# Nanobody design against a putative pterin-4-alpha-carbinolamine dehydratase

Target, a putative bacterial pterin-4-alpha-carbinolamine dehydratase: MAYDRTLLSPDALQTFLTQHPAWKHEGGMIRRTYEAPSFLEGIAFVERVAKAAEAADHHPDIDIRWRKVTLALVTHDAGGLTPRDTALAAEADRLFSEGAAVR

Starting nanobody: QVQLVESGGGLVQPGGSLRLSCAASGSISSMYTTGWYRQAPGEQRESVASMDRNGDTEYADSVKGRFTISRDNAKNTVALQMNSLKPEDTAVYYCHAVQIERSYFYHYWGQGTQVTVSS

In silico complex, binder last:
């Protein structure tokens, strides 16, 4: 499936960061570190993110350090951030809150 | 646009069973996930059960072994079989589906069906 290579406008990026304040714009990427209640719950979160990424055909960098999971997103072949990055970032936030809602 | 309509809620005694059904107006086979959430008064909405396109399921710890999600793509429905019901299961139950289109995640919700577990 072809995908949109249009870069996010500065306004669209700022809107995303305001709505999702745990995400940071760093080094041309957007990045967030999640802290799970346990290592295994962090792995379960990564699996849910992986399924969303496969379904969207767009994949984050994933760094796992014990209970801390860092997701980083950029659209390399577009040369910057696109709606694919912010859409997956927003879905990852939803997936994390569902896995940790009662903790 | 996808519309989701739940049915099967009601009043049941502790230890009883209910089967919720969710009918979708759009193709459920195009959904990357389908599932059920619930919300009790004063509580946040929580995921109860979900199923991805491959049929892989996930359950909240509080319902594992008692609830079973199933999908019938031919009838375009998702069901939740709820056994061994407890008063703590009392909530409004919502059908949920997620569609991916042009890299966007579209979340669809039903109107909810009340489940009350009381003697």
């Amino acid at each position: 499936m072809a995908y949109d290579r249009t870069l996010l406008s500065p306004d669209a990026l700022q809107t995303f960061l305001t709505q999702h304040p745990a995400w940071k714009h760093e080094g041309g990427m957007i990045r967030r570190t999640y802290e799970a209640p346990s290592f295994l719950e962090g792995i379960a979160f990564v699996e849910r993110v992986a399924k969303a990424a496969e379904a969207a055909d767009h994949h984050p960098d994933i760094d796992i350090r014990w209970r801390k999971v860092t997701l980083a997103l950029v659209t390399h072949d577009a040369g910057g951030l696109t709606p694919r990055d912010t859409a997956l970032a927003a879905e990852a936030d939803r997936l994390f809150s569902e896995g940790a809602a009662v903790r | 646009q996808v519309q989701l309509v739940e049915s099967g809620g009601g009043l049941v005694q502790p230890g009883g069973s209910l089967r919720l059904s969710c009918a979708a107006s759009g193709s459920i086979s195009s959904m990357y996930t389908t599932g059920w959430y619930r919300q009790a008064p004063g509580e946040q909405r929580e995921s109860v059960a979900s199923m991805d396109r491959n049929g892989d399921t996930e359950y909240a710890d509080s319902v594992k072994g008692r609830f079973t999600i199933s999908r019938d793509n031919a009838k375009n429905t998702v069901a939740l079989q709820m056994n061994s019901l407890k008063p703590e299961d009392t909530a409004v139950y919502y059908c949920h589906a997620v569609q991916i289109e042009r890299s966007y995640f579209y979340h669809y919700w039903g109107q909810g069906t009340q489940v009350t577990v009381s003697s």

The site was mostly helical, with small nonpolar side chains (A52, A55, A56, P83, A87, L88) lying among charged ones (R48, K51, R84, E91, R94, E98). The nanobody met it with all three CDRs and framework residue Y37. Residues are numbered sequentially along each chain, without an antibody scheme.

All structures and binding changes here were computed, not measured. Each candidate carried mutations in the nanobody and was compared with the parent, the best design up to that point.

## 1. F105A

F105 in CDR3 lay against target A52, A56, A87, L88 and E91. With alanine there, binding was predicted to be much weaker, and no reliable pose emerged. A methyl group probably could not cover the largely nonpolar patch that the ring had occupied. The starting design remained the parent.

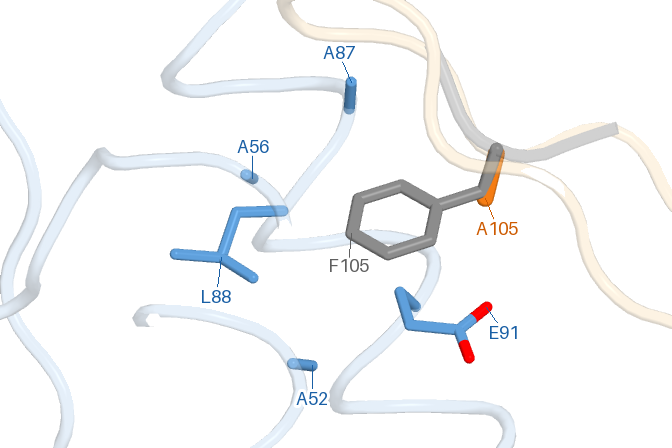
F105A overlaid on the parent's pose, with the old side chain gray, the new one orange, and target A52, A56, A87, L88 and E91 blue. Only one of the repeated predictions is pictured each time, with dashes for its possible hydrogen bonds; some don't hold up in repeat predictions, and the text doesn't count them.

## 2. Y32S, D56E, I100Q

Y32 in CDR1 touched target A52 and A55, D56 in CDR2 formed a salt bridge with target K51, and I100 in CDR3 rested on target A55 and A56. The modelled interaction got weaker, and the candidate was dropped. Its placement was uncertain. Polar side chains may have suited the alanine surface poorly, but no mutation could be singled out.

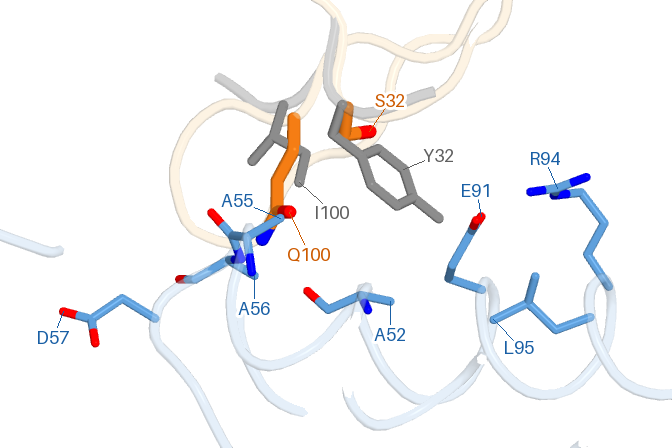
Y32S and I100Q overlaid on the parent's pose near target A52, A55 and A56.

## 3. F105R

Arginine replaced the ring that sat among target A52, A56, A87, L88 and E91. This was predicted to impair binding severely, so the parent stayed. No dependable pose was found. Arginine could in principle pair with target E91, but burying a charge among nonpolar residues probably cost more.

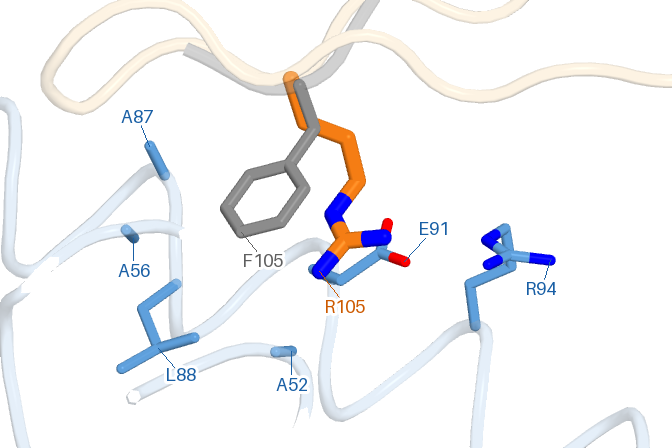
F105R overlaid on the parent's pose among target A52, A56, A87, L88 and E91.

## 4. V98I

V98 in CDR3 only grazed target R94. The candidate was predicted to bind much more tightly and became the parent.

I98 itself just brushed target E91 and R94, but other contacts changed. Nanobody Y32 gained packing against E91, framework D61 reached target R103, and Y104 formed a hydrogen bond with target D4. Nanobody H107 lost its hydrogen bond to E91 and its packing on R94. The extra carbon may have acted indirectly, by adjusting how neighboring side chains settled around E91.

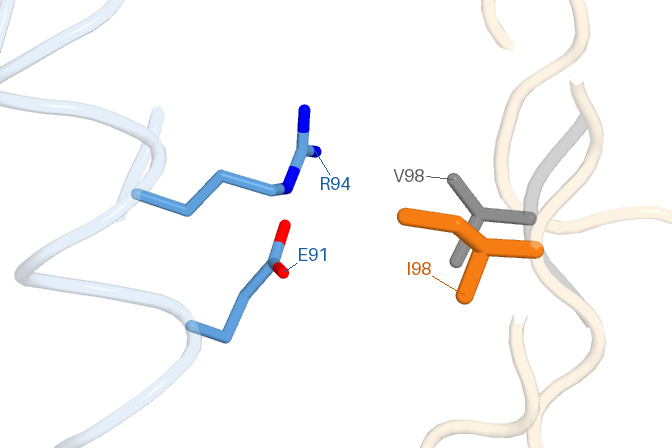
V98I beside target E91 and R94.

## 5. Y104L

Y104 in CDR3 rested on target P83 and hydrogen-bonded to target D4. Leucine was predicted to improve binding and was carried forward. It kept the P83 contact and gave up the hydrogen bond. Nonpolar contact with the proline seemed to matter more than that bond, which was probably exposed to competing water.

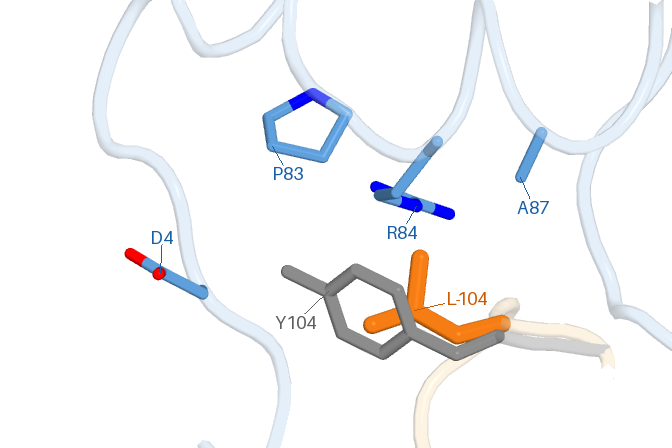
Y104L with target D4, P83, R84 and A87.

## 6. N54G, I100V, R102G

N54 in CDR2 had no lasting target contact. In CDR3, I100 lay on target A55 and A56, and R102 lightly touched target A2 and R84. Predicted binding was essentially unchanged, and the parent was retained.

V100 still reached both alanines, neither glycine made a steady contact, and nanobody R53 came off target A55. The removed atoms may have contributed little, or opposing effects may have cancelled.

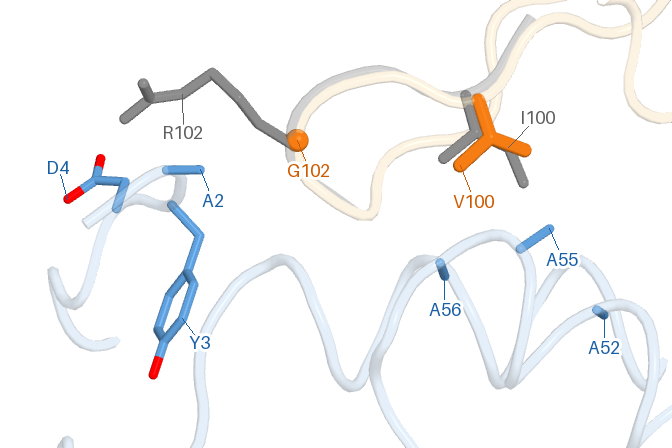
I100V and R102G with target A2, A55 and A56.

## 7. R53Y, I98A, I100D

R53 in CDR2 leaned on target A55, I98 skimmed target E91 and R94, and I100 covered target A55 and A56. Together the mutations made the modelled interaction far weaker and left the pose unresolved. A carboxylate facing alanines and the loss of bulk at position 98 were both plausible causes. None of the three was kept.

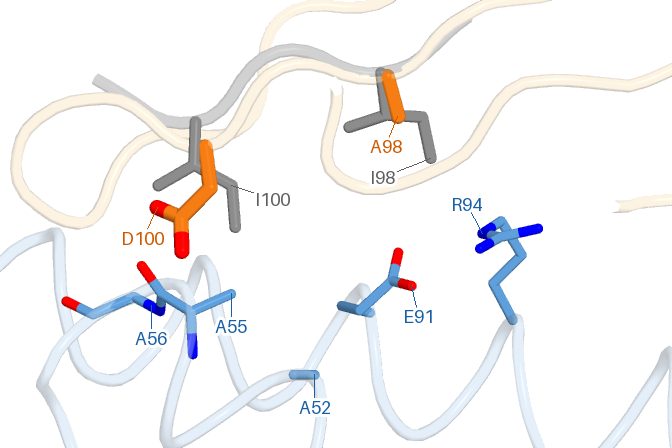
I100D and I98A overlaid on the parent's pose near target A55, A56, E91 and R94.

## 8. L104N

L104 supplied the contact with target P83. The asparagine candidate was predicted to bind more weakly and was set aside. N104 left P83 and made only marginal contact with target A87. Because the two side chains are similar in size, the loss suggested that this position needed nonpolar character.

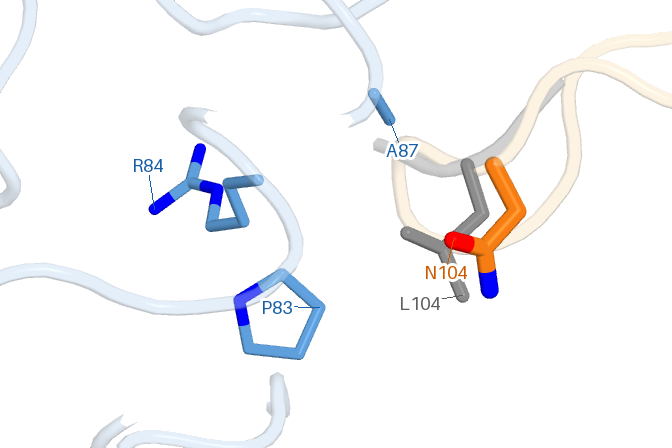
L104N with target P83, R84 and A87.

## 9. Y32V, L104F, F105K

In the parent, Y32 touched target A52, A55 and E91 and also hydrogen-bonded to E91. L104 lay on target P83, while F105 filled the patch around target A87 and L88. The combination was predicted to impair binding greatly and was discarded.

No pose could be assigned with confidence. Earlier results at position 105 made the lysine a suspect, although removing Y32's ring and hydroxyl could also have contributed.

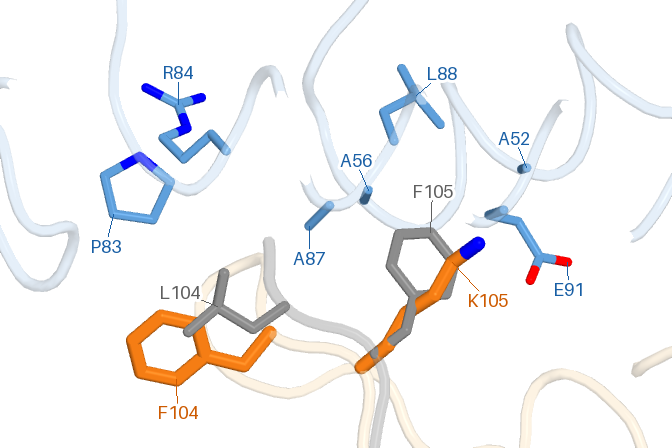
F105K and L104F overlaid on the parent's pose near target A52, A56, P83, A87, L88 and E91.

## 10. I100Y

I100 sat against target A55 and A56. With tyrosine, the modelled interaction got weaker, and the parent stood.

Y100 touched the same alanines, but nanobody S103 lost its hydrogen bonds to target R84 and the backbone of target A56, and L104 lost target P83. The larger ring probably displaced the neighboring stretch of CDR3.

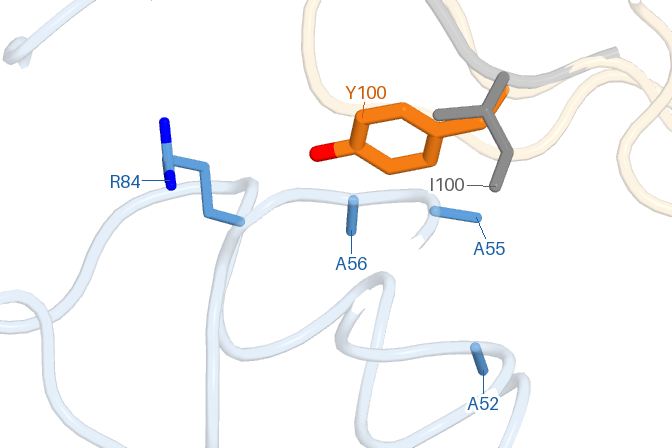
I100Y with target A52, A55, A56 and R84.

## 11. F105K

Lysine alone replaced the phenylalanine that contacted target A52, A56, A87, L88 and E91. Predicted binding fell sharply, with no trustworthy pose, and the mutation was rejected. Like arginine, lysine probably brought charge to a surface better suited to a nonpolar ring. This mutation could by itself have accounted for the result of candidate 9.

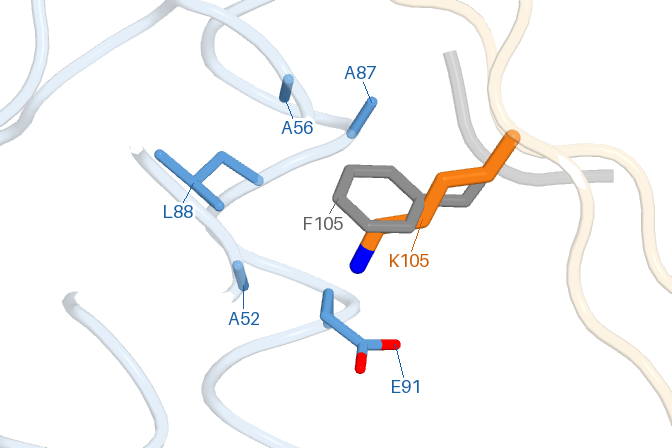
F105K overlaid on the parent's pose among target A52, A56, A87, L88 and E91.

## 12. N54G, I100V, S103G

N54 made no steady contact, and I100 touched target A55 and A56. S103 in CDR3 lay against target R84 and hydrogen-bonded to both R84 and the backbone of target A56. The candidate was predicted to bind more tightly, and all three mutations entered the parent.

G54 stayed clear of the target, V100 kept both alanine contacts, and nanobody R53 again left A55. G103 only brushed target A56, R84 and A87, so the contacts did not explain the gain. Candidate 6 shared the other two mutations, which pointed toward S103G, perhaps through an easier loop conformation. That candidate also carried R102G, however, so the comparison was imperfect.

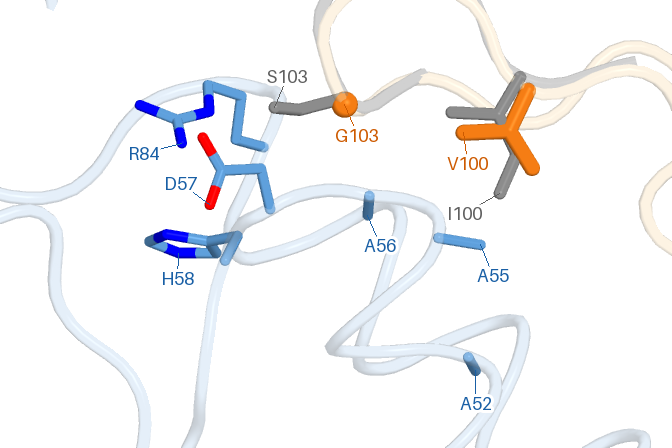
S103G and I100V with target A55, A56 and R84.

## 13. G103T

G103 lay in light contact with target A56, R84 and A87. Threonine was predicted to weaken binding greatly and was not adopted. It rested on R84 without recovering the hydrogen bonds that serine had made. Its branched side chain may have crowded the loop or restricted a backbone shape available to glycine.

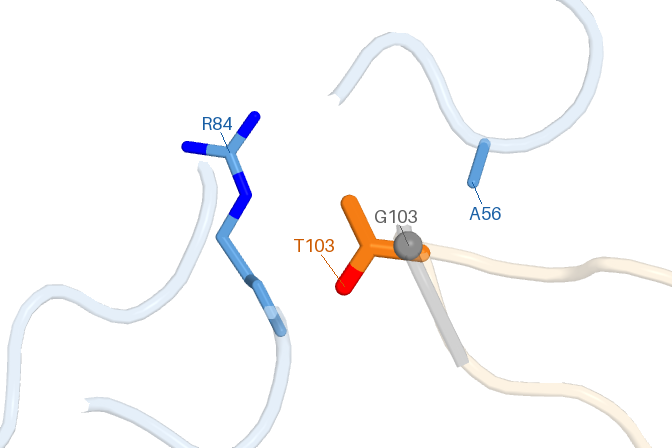
G103T beside target A56 and R84.

## 14. F105L

Leucine took the place of the ring spanning target A52, A56, A87, L88 and E91. The modelled interaction became much weaker, so F105 stayed.

L105 retained only the E91 contact, and nanobody D61 lost its packing against target V102. Being nonpolar was apparently not enough: the patch seemed to need the reach and flat face of phenylalanine.

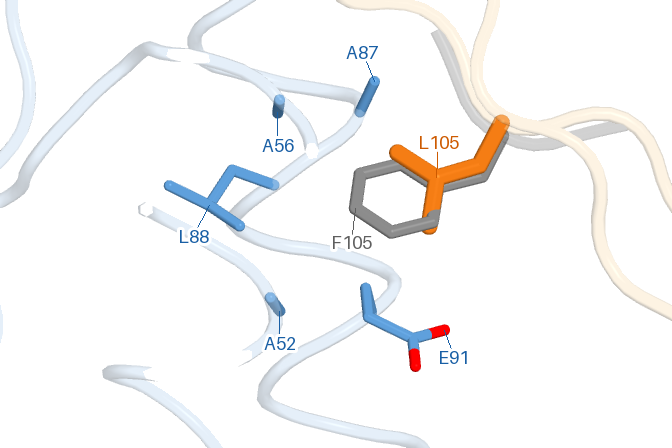
F105L with target A52, A56, A87, L88 and E91.

## 15. I98T, Q99R, L104Y

Within CDR3, I98 grazed target E91 and R94, Q99 had no stable contact, and L104 touched target P83. This candidate was predicted to bind far more weakly and went no further.

T98 skimmed only R94, R99 found no partner, and Y104 kept P83. Nanobody Y32 lost its packing on E91, while H107 regained its hydrogen bond to E91 and its packing on R94. This partly reversed the rearrangement in candidate 4, suggesting a role for I98T, though restoring tyrosine at 104 may have added to the loss.

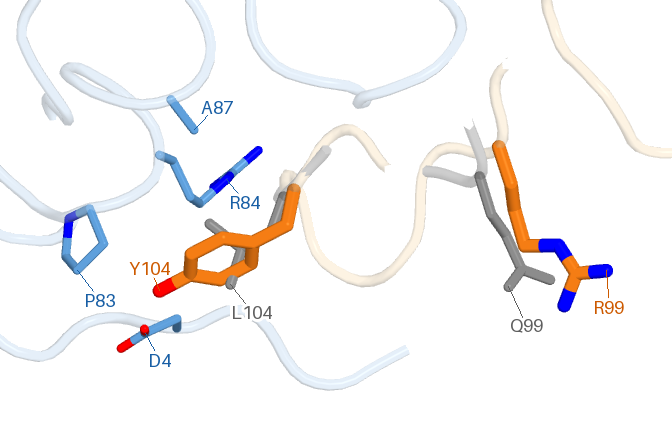
L104Y and Q99R with target D4, P83, R84 and A87.

## 16. I98T, Q99L, E101V

I98 lightly touched target E91 and R94, whereas its CDR3 neighbors Q99 and E101 had no steady contacts. A large loss of binding was predicted, and the parent was unchanged.

None of the new side chains engaged the target consistently. Nanobody H107 again returned to E91 and R94, Y32 lost both its packing and its hydrogen bond with E91, and D61 left target V102. The repeated pattern implicated the shared I98T without isolating it.

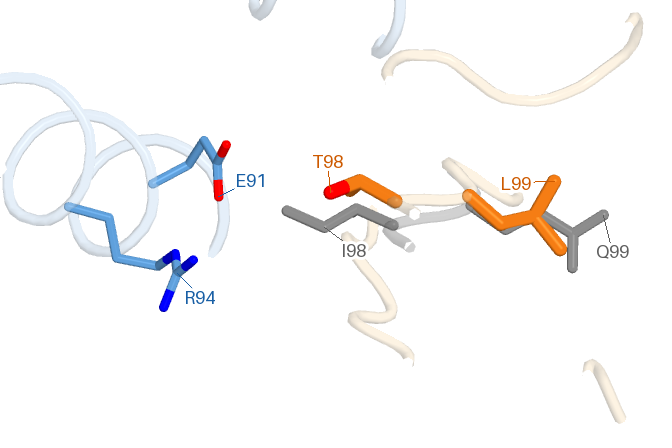
I98T and Q99L with target E91 and R94.

## 17. I98Y

Tyrosine replaced the isoleucine at the edge of target E91 and R94. It was predicted to impair binding substantially and was not kept.

Y98 packed against E91 and hydrogen-bonded to it, but the pose shifted. Nanobody H107 gained hydrogen bonds to E91 and R94, and E58 gained a salt bridge with target K51. Meanwhile, Y32 lost target A52 and all its contact with E91. The bulky ring probably displaced Y32, and the new polar contacts did not appear to compensate.

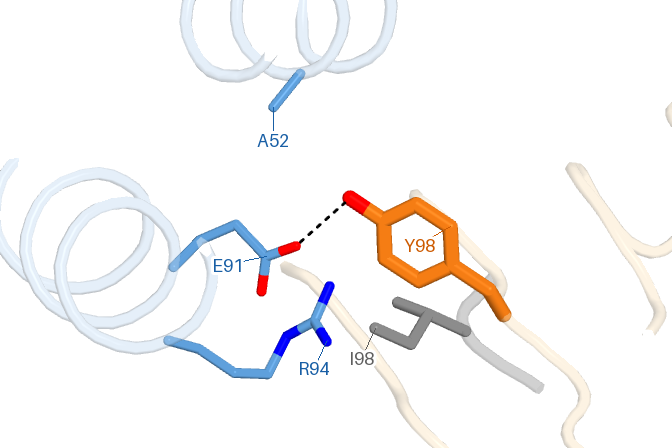
I98Y with target A52, E91 and R94.

## 18. G103K

G103 sat close to target A56, R84 and A87 with little contact. The lysine candidate was predicted to bind more weakly, and glycine was retained.

K103 lay against target Y3 and R84, formed a salt bridge with target D57, and hydrogen-bonded to the D57 backbone. These added contacts did not account for the loss. Reduced backbone freedom, or positive charge beside R84, may have outweighed them.

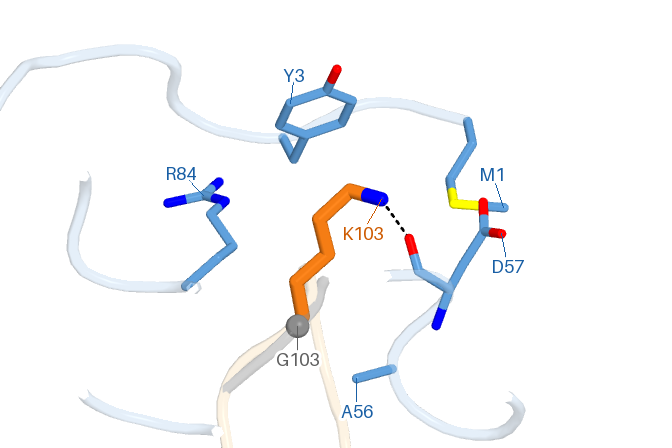
G103K with target Y3, A56, D57 and R84.

## 19. I98V, G103H, H107L

In CDR3, I98 and H107 both brushed target E91 and R94, and G103 brushed target A56, R84 and A87. The modelled interaction got far weaker, and the candidate was dropped.

V98 grazed only R94, and L107 kept light contact with E91 and R94. H103 rested on R84 and hydrogen-bonded to the backbone of target A56. Undoing V98I and adding a side chain at 103 were both likely costs, but their effects could not be separated from that of H107L.

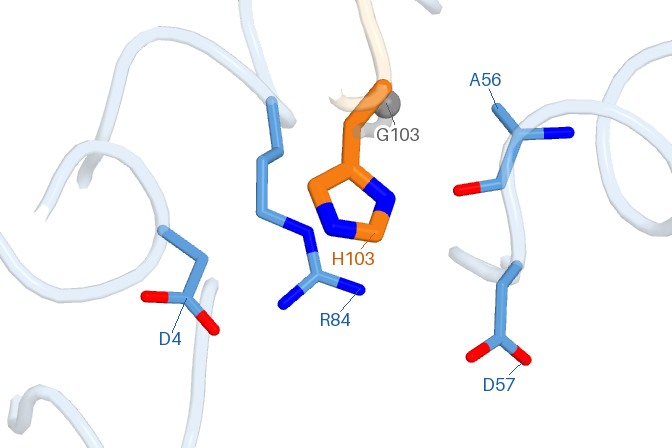
G103H with target D4, A56, D57 and R84.

## The best design

Candidate 12 was the best overall, carrying N54G, V98I, I100V, S103G and Y104L. It was predicted to bind much more tightly than the starting nanobody, and its modelled interface was of high confidence.

Final nanobody: QVQLVESGGGLVQPGGSLRLSCAASGSISSMYTTGWYRQAPGEQRESVASMDRGGDTEYADSVKGRFTISRDNAKNTVALQMNSLKPEDTAVYYCHAIQVERGLFYHYWGQGTQVTVSS

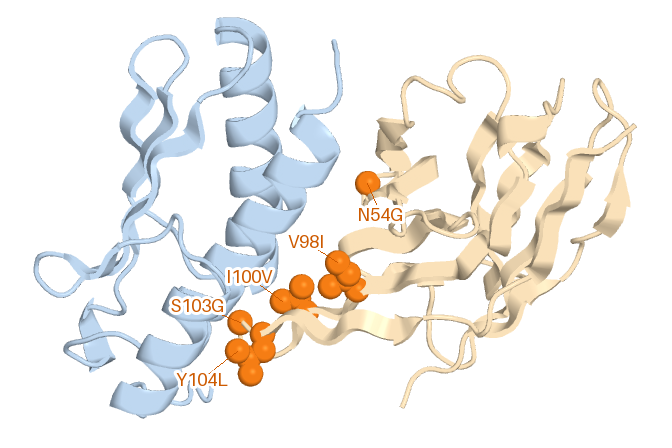
The final complex, with the target pale blue, the nanobody pale orange, and side chains that differ from the start shown as orange spheres.

## What the predictions favor for this target

The predictions favored a nonpolar center built on nanobody F105, covering target A52, A56, A87, L88 and E91. Smaller or positively charged replacements all caused large predicted losses. Beside it, they favored leucine at nanobody position 104 against target P83, and valine or isoleucine at 100 against target A55 and A56.

Two positions with little direct contact also mattered. Isoleucine was preferred at nanobody 98, where it accompanied Y32 packing against target E91, and glycine was preferred at 103.

Polar contacts surrounded this center. Nanobody D52 and D56 paired with target K51, E58 paired with target R48, and Y37 hydrogen-bonded to target R94 and E98. Framework S47 and D61 added contact with target E98 and V102, respectively. None of these residues was mutated alone, so their individual contributions remained unknown.

The predictions argued against replacing F105, placing a bulky ring at 98 or 100, shrinking 98, adding a side chain at 103, or putting a small polar residue at 104. Extra hydrogen bonds and salt bridges did not reliably improve predicted binding, and the models favored preserving the close fit of Y32 and CDR3 against the helices.